The target is a START domain-containing protein of the coenzyme Q-binding COQ10 type from Actinomycetes, or possibly one domain of it: MRNVVLTIESTACDAAEAYLRIGKFERYPELVDDVRSITVSSDDDHPGALRSDWEVHFRNGPLRWSEVDTFEPDMLRITFEQTHGDFEFFHGVWEVEPLGAGCRVRFEVTFDFGIPSLEGVLEPIATKVLKEGIAYALLQVLGDAAVVGDPAVSAALAAKLATTAA

The starting design is a 90-residue minibinder: NHRLVKMAKAVIKAQKDLIELVKKKKGPGDKELEKVEKSLEQLLKDMQALYKKLEKVEGGLSKEEKEKVESLFRRVNVALEFIRDEFILN

Here is the predicted structure of the unmutated complex.
């Protein structure tokens, strides 16, 4: 089991706008190559919730899952939890707050691949890969933004952006 | 009908190939790569045991049971890619 926290600050996007942009999950395949598809539908049993189905590829291997996404616009918060899929469990939260004219976004996820023999080896790698992938997606969603408090992620993003700009 | 057995063979081959790459990369006293090697070898034993079970019973598994096994193989494949990228490919 692993818990990941990522904080990003934007000067270009205020909190209400960032919340709306983050919640448009159907846009993510356009922004992040590894996200192959997302299908979004309404949850008839739970007003204010969506169901989303995800397929994400890592080189040759897909992961697939479905989740319920609960939107709380008054709090600028989105909670998500896997209902079924390739994780043993997967759940977390997006939280957005004002920061001057811009915003601060906090992402937290708790997950487990359910491969006990690899736990000590896999969890640090999966944490790094997930942080870098989410951070890259948020930079595409928010525009002028930066990761806070994680120099390794910031360096990886700078390297990735340099290769994609060329 | 043999989809799960085919997937198991592919996962087993990928594990064996990765273990060999780890052994080649590992230097004397590399405790981190020793841990990686041991963890991969344990996973290989687990997957080989599952492969033998699947050869005997795959036709008897429910659709839900087959999907759970396929999910396990997808997770293992992604895990192997993470390890390869981290320790072999940089």
């Amino acid at each position: 089991m692993r818990n990941v926290v990522l904080t990003i600050e934007s000067t270009a996007c205020d909190a209400a706008e960032a919340y709306l942009r983050i919640g448009k999950f159907e846009r993510y395949p356009e922004l992040v190559d590894d996200v192959r598809s997302i299908t979004v539908s309404s949850d008839d049993d739970h007003p204010g919730a969506l169901r989303s189905d995800w397929e994400v590829h890592f080189r040759n291997g897909p992961l697939r899952w479905s989740e319920v996404d609960t939107f709380e616009p008054d709090m600028l918060r989105i909670t998500f939890e896997q209902t079924h899929g390739d994780f043993e469990f997967f759940h977390g939260v997006w939280e957005v707050e004002p920061l001057g004219a811009g915003c601060r976004v906090r992402f937290e996820v708790t997950f487990d691949f359910g491969i006990p023999s690899l736990e000590g080896v896999l969890e640090p790698i999966a944490t790094k890969v997930l942080k870098e992938g989410i951070a890259y997606a948020l930079l595409q969603v928010l525009g002028d933004a930066a990761v806070v408090g994680d120099p390794a992620v910031s360096a990886a993003l700078a390297a990735k952006l340099a290769t994609t700009a060329a | 009908n043999h989809r799960l057995v085919k997937m198991a063979k592919a996962v087993i081959k990928a594990q064996k190939d990765l273990i060999e790459l780890v052994k080649k990369k590992k230097g004397p006293g590399d405790k981190e790569l020793e841990k990686v090697e041991k963890s991969l070898e344990q996973l290989l034993k687990d997957m080989q045991a599952l492969y033998k079970k699947l050869e005997k019973v795959e036709g008897g598994l429910s659709k839900e049971e087959k999907e759970k096994v396929e999910s396990l193989f997808r997770r293992v494949n992604v895990a192997l890619e993470f390890i390869r990228d981290e320790f072999i490919l940089n």

The site comprises the target's strand and loop residues F58 to R64 and H84 to E88, together with a loop and helical stretch from F113 to V129. Binder helix 3 lies across hydrophobic residues there, bordered by the target's charged R59, D86 and K128, while binder helix 2 meets target S117, L118 and V121. All structures and changes in binding come from computational prediction, not from laboratory measurement. Each variant carries one substitution and is compared with the parent, the best design up to that point.

R75F replaces a helix 3 arginine that rests against target D86 and F113 and hydrogen-bonds to the backbones of D86, F113 and G114. Predicted binding is greatly reduced, and R75 is kept. The variant cannot be placed reliably on the target, so its contacts are unknown. A phenyl ring cannot donate those hydrogen bonds, which probably accounts for the loss.

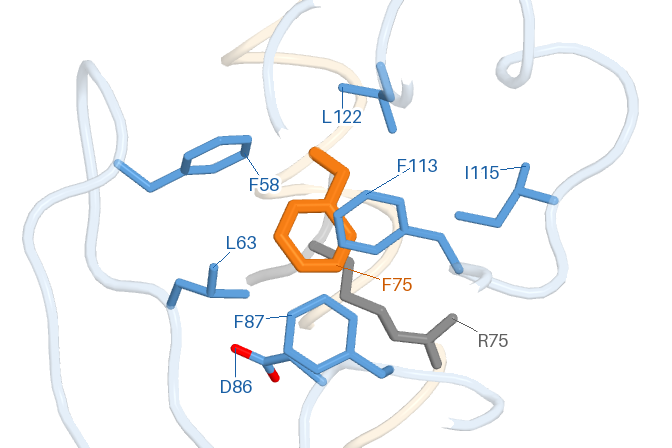
R75F, with the old side chain in gray, the new one in orange, and target residues including D86, F87 and F113 in blue. These views use one predicted model apiece and draw its polar contacts as dashes; only those that persist from model to model count as bonds in the text.

V78M lengthens a helix 3 side chain that sits against target F58, L63 and F113. The substitution is predicted to weaken binding and is dropped. Methionine keeps L63 and F113 but loses F58, and several polar contacts nearby rearrange, with binder E81 losing its salt bridge to target R59. The longer chain may fit this spot less well than compact valine.

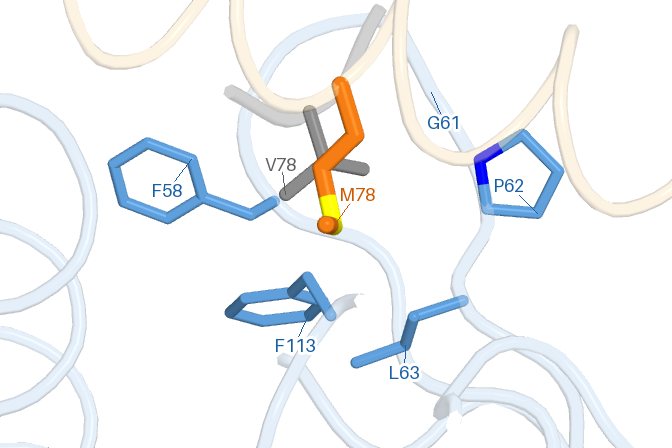
V78M beside target F58, L63 and F113.

Binder I83, also in helix 3, contacts target L118 and V121, and I83W puts tryptophan in its place. This variant is far inferior by the score, so the parent stands. No reliable bound arrangement emerges, possibly because the indole is too bulky for the space against the target's helical stretch.

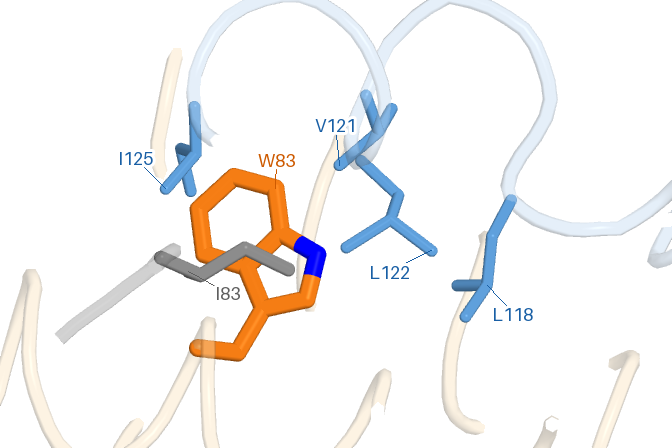
I83W with target L118, V121, L122 and I125.

V76I adds a carbon to a binder residue that only grazes target I115. Predicted binding is essentially unchanged, and valine stays. Isoleucine makes the same marginal contact, and a new contact between binder L43 and target I115 brings no evident benefit.

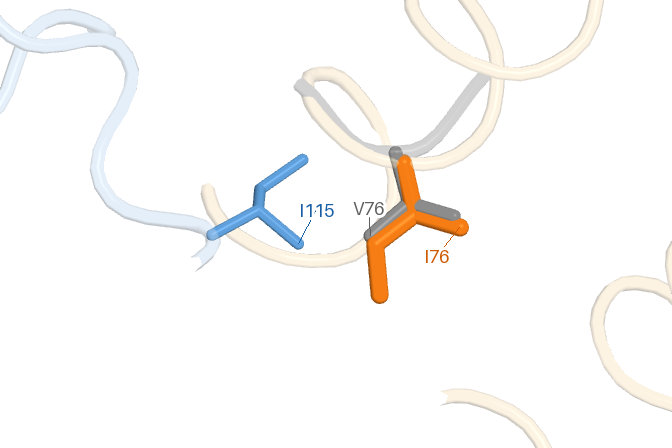
V76I next to target I115.

E86G removes a binder side chain that lies against target I125 and forms a salt bridge with K128. Predicted binding is reduced, and the glutamate is retained. Glycine hardly reaches I125 and cannot pair with K128, and binder S71 also loses its hydrogen bond to target D86. The missing charge pair and packing are the likely cause, although glycine may also loosen the helix.

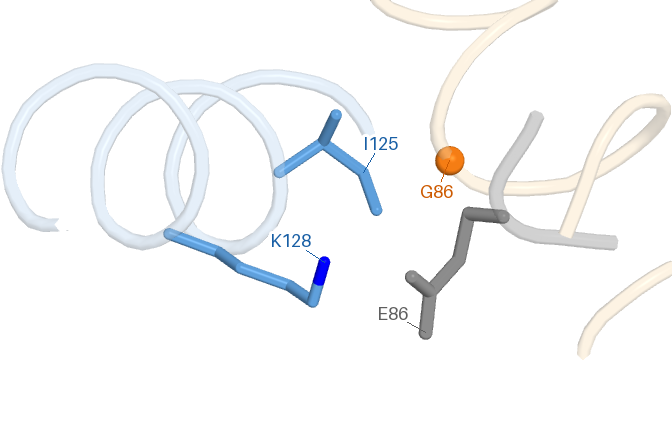
E86G with target I125 and K128.

On helix 2, L43Y replaces a leucine that contacts target L118. The variant is level with the parent by the score and is not adopted. Tyrosine reaches target I115 and S117 as well as L118, which suggests that simply covering more surface here is not enough.

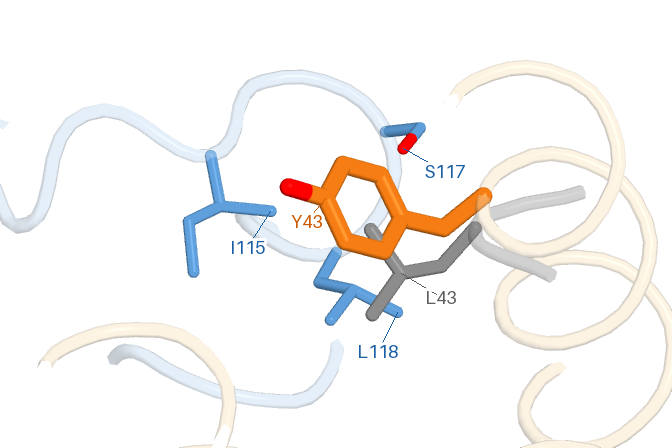
L43Y among target I115, S117 and L118.

Near the binder's C terminus, L89S changes a leucine that just brushes target R59. The substitution has no clear effect on predicted binding and is left out. Serine makes no persistent contact with the target, consistent with a position on the fringe of the interface.

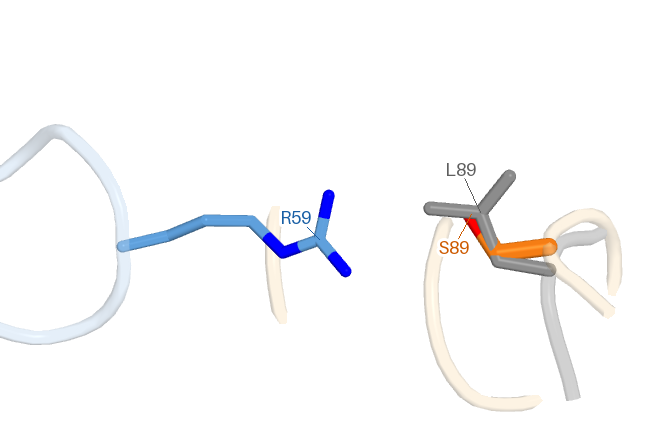
L89S near target R59.

V36F enlarges a helix 2 residue that rests on target V121. It is predicted to weaken binding, so V36 remains. The ring touches both V121 and I125, but binder I83 loses its contact with V121, and binder K35 loses target G120. The larger side chain may gain its reach by crowding its neighbours away from the target.

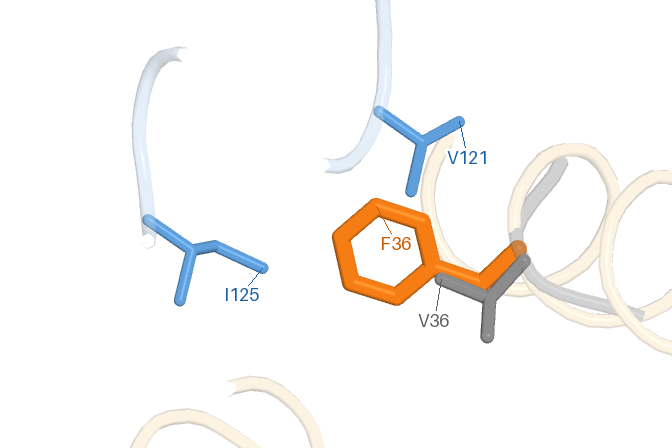
V36F with target V121 and I125.

L43N puts a small polar amide in place of the binder leucine that contacts target L118. Predicted binding is improved, and this variant becomes the parent. Asparagine still touches L118 and adds a hydrogen bond to target S117. Helix 3 contacts also shift: binder V76 meets target I115 and binder E81 hydrogen-bonds to target N60, while binder V78 loses target F58 and F113. Since tyrosine touches S117 without bonding to it and gives no gain, the new hydrogen bond is a plausible cause, though the wider shifts may contribute.

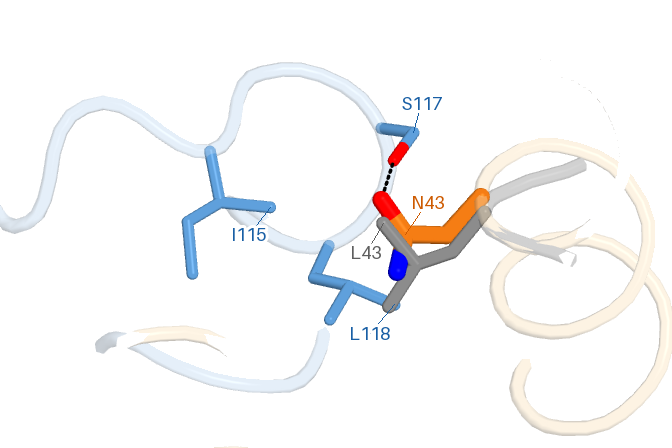
L43N among target I115, S117 and L118.

With N43 in place, S71Y replaces a helix 3 serine that hydrogen-bonds to target D86. Predicted binding stays about the same, and serine is kept. Tyrosine gives up that bond and lies against target H84 and G85, so the new packing may roughly offset the polar loss.

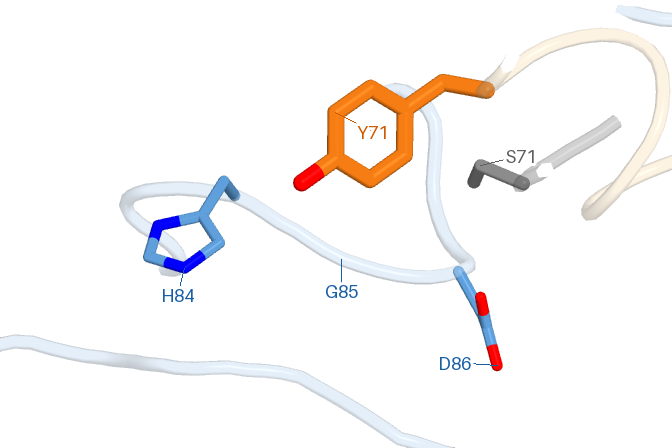
S71Y with target H84, G85 and D86.

S39D introduces a negative charge at a helix 2 position that, in this parent, only skims target S117, L118 and V121. The score does not separate variant from parent, and the substitution is set aside. Aspartate is just as loosely engaged, with no positive partner among these residues.

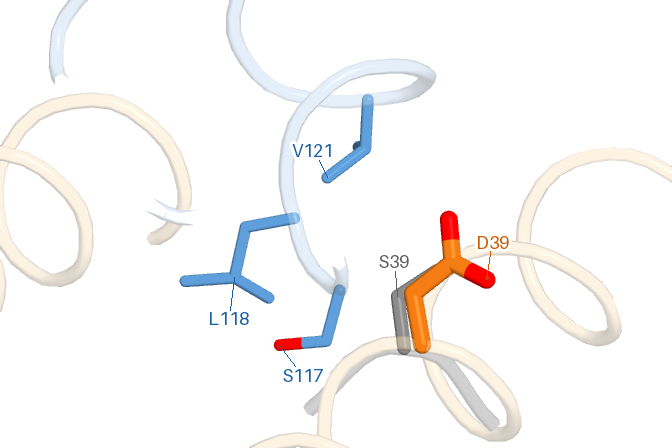
S39D near target S117, L118 and V121.

Binder L72 makes glancing contact with target G114 and I115, and L72F gives it an aromatic ring. Predicted binding is effectively unchanged, leaving the parent in place. Phenylalanine settles against I115, but extra packing on this loop residue appears to be worth little.

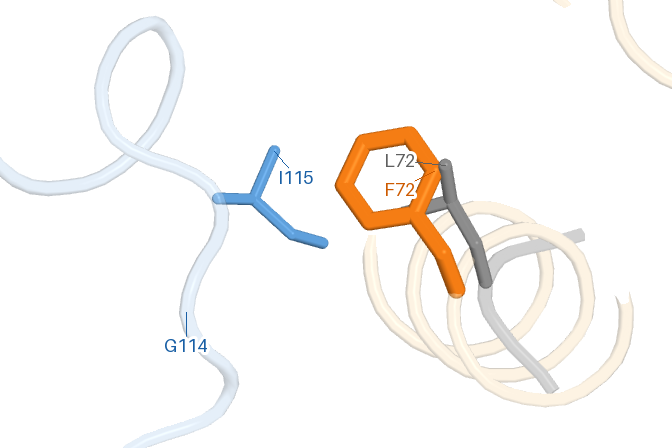
L72F beside target G114 and I115.

I83L moves the branch point of the binder side chain that contacts target L118 and V121. The variant is comparable to the parent by the score and is not carried forward. Leucine keeps V121 and loses L118. Set against the tryptophan result, this suggests that moderate size and hydrophobicity matter more than exact shape.

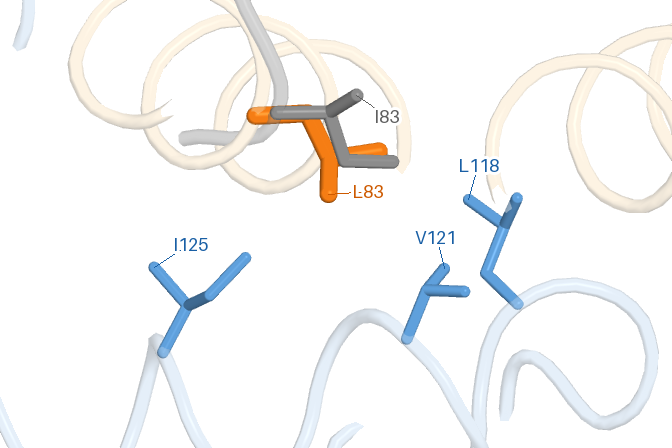
I83L with target L118, V121 and I125.

G60L adds a side chain to a binder loop residue that has no lasting contact with the target. Predicted binding is about the same, and glycine stays. Leucine also remains clear of the target, the probable reason for the lack of effect.

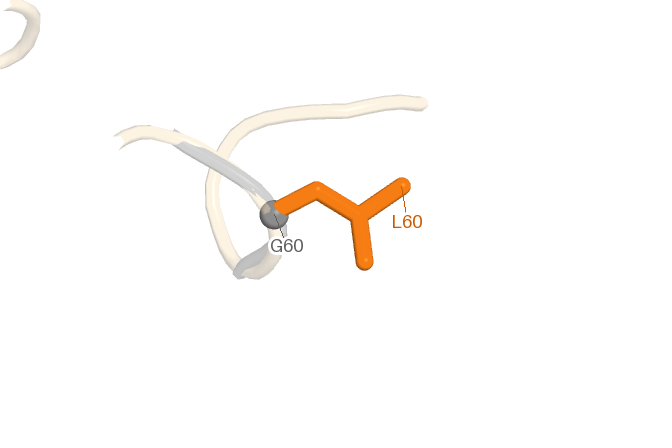
G60L, with the old binder overlaid on the new pose and no target residue near enough to draw.

I83N swaps the binder isoleucine on target L118 and V121 for a polar residue of similar size. It is predicted to weaken binding greatly and is rejected. Asparagine makes only faint contact with target V121 and I125, whose side chains offer an amide no hydrogen-bond partner. Taken with I83W and I83L, this points to a need for a medium-sized aliphatic residue.

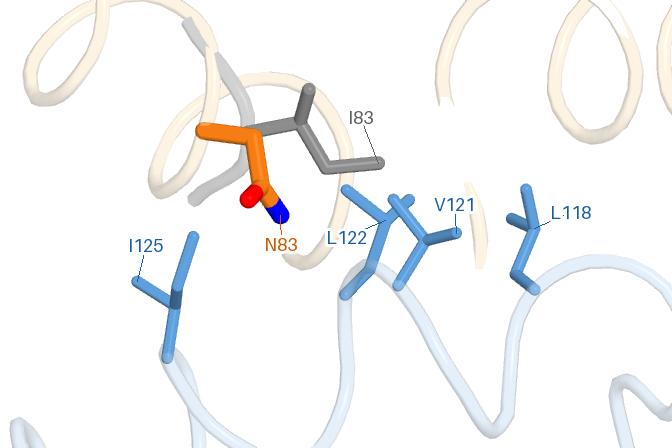
I83N with target L118, V121, L122 and I125.

E81G removes a helix 3 glutamate that touches target F58, R59 and N60, forming a salt bridge with R59 and a hydrogen bond with N60. The substitution is predicted to strengthen binding and is kept. Glycine itself scarcely meets N60, but the backbone of binder N77 now hydrogen-bonds to that residue. Binder V78 regains target F58, and binder D85 trades its contact with F58 for packing against target R59, with which it has a salt bridge. Removing the side chain may let the target loop settle more closely on helix 3, outweighing the lost interactions.

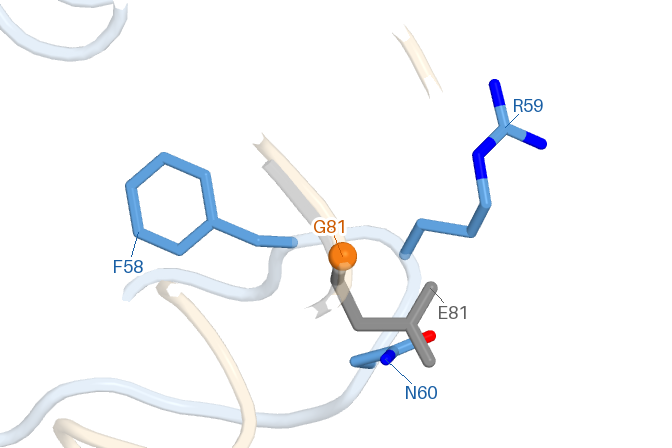
E81G with target F58, R59 and N60.

The best design overall combines L43N and E81G, is far superior to the start by the score, and has a confidently predicted interface: NHRLVKMAKAVIKAQKDLIELVKKKKGPGDKELEKVEKSLEQNLKDMQALYKKLEKVEGGLSKEEKEKVESLFRRVNVALGFIRDEFILN

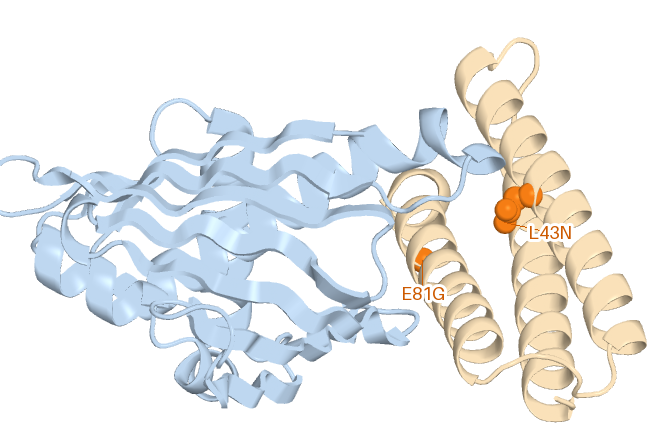
The final complex, with the target in pale blue, the binder in pale orange, and the substituted positions L43N and E81G as orange spheres.

For this target, the predictions favor a hydrophobic helix face ringed by specific polar contacts. At its centre, binder F82 touches target F58, F113, L122, I125, A126 and V129, supported by binder A79 and F87, although no variant tests these positions. Around that core, fit appears to count for more than bulk. Valine is preferred to phenylalanine at binder position 36 and to methionine at 78, and position 83 accepts isoleucine or leucine but neither tryptophan nor asparagine.

At the rim, the predictions favor binder R75 for hydrogen bonds to the target backbone around D86 and F113, binder E86 to pair with target K128, and binder N43 to hydrogen-bond with target S117. Glycine is preferred to glutamate at binder position 81, opposite the target's R59 and N60 loop, but the same substitution at 86 is one to avoid, as is phenylalanine at 75. The substitutions tried at binder positions 39, 60, 71, 72, 76 and 89 leave predicted binding much as it is, even where they add contact with the target.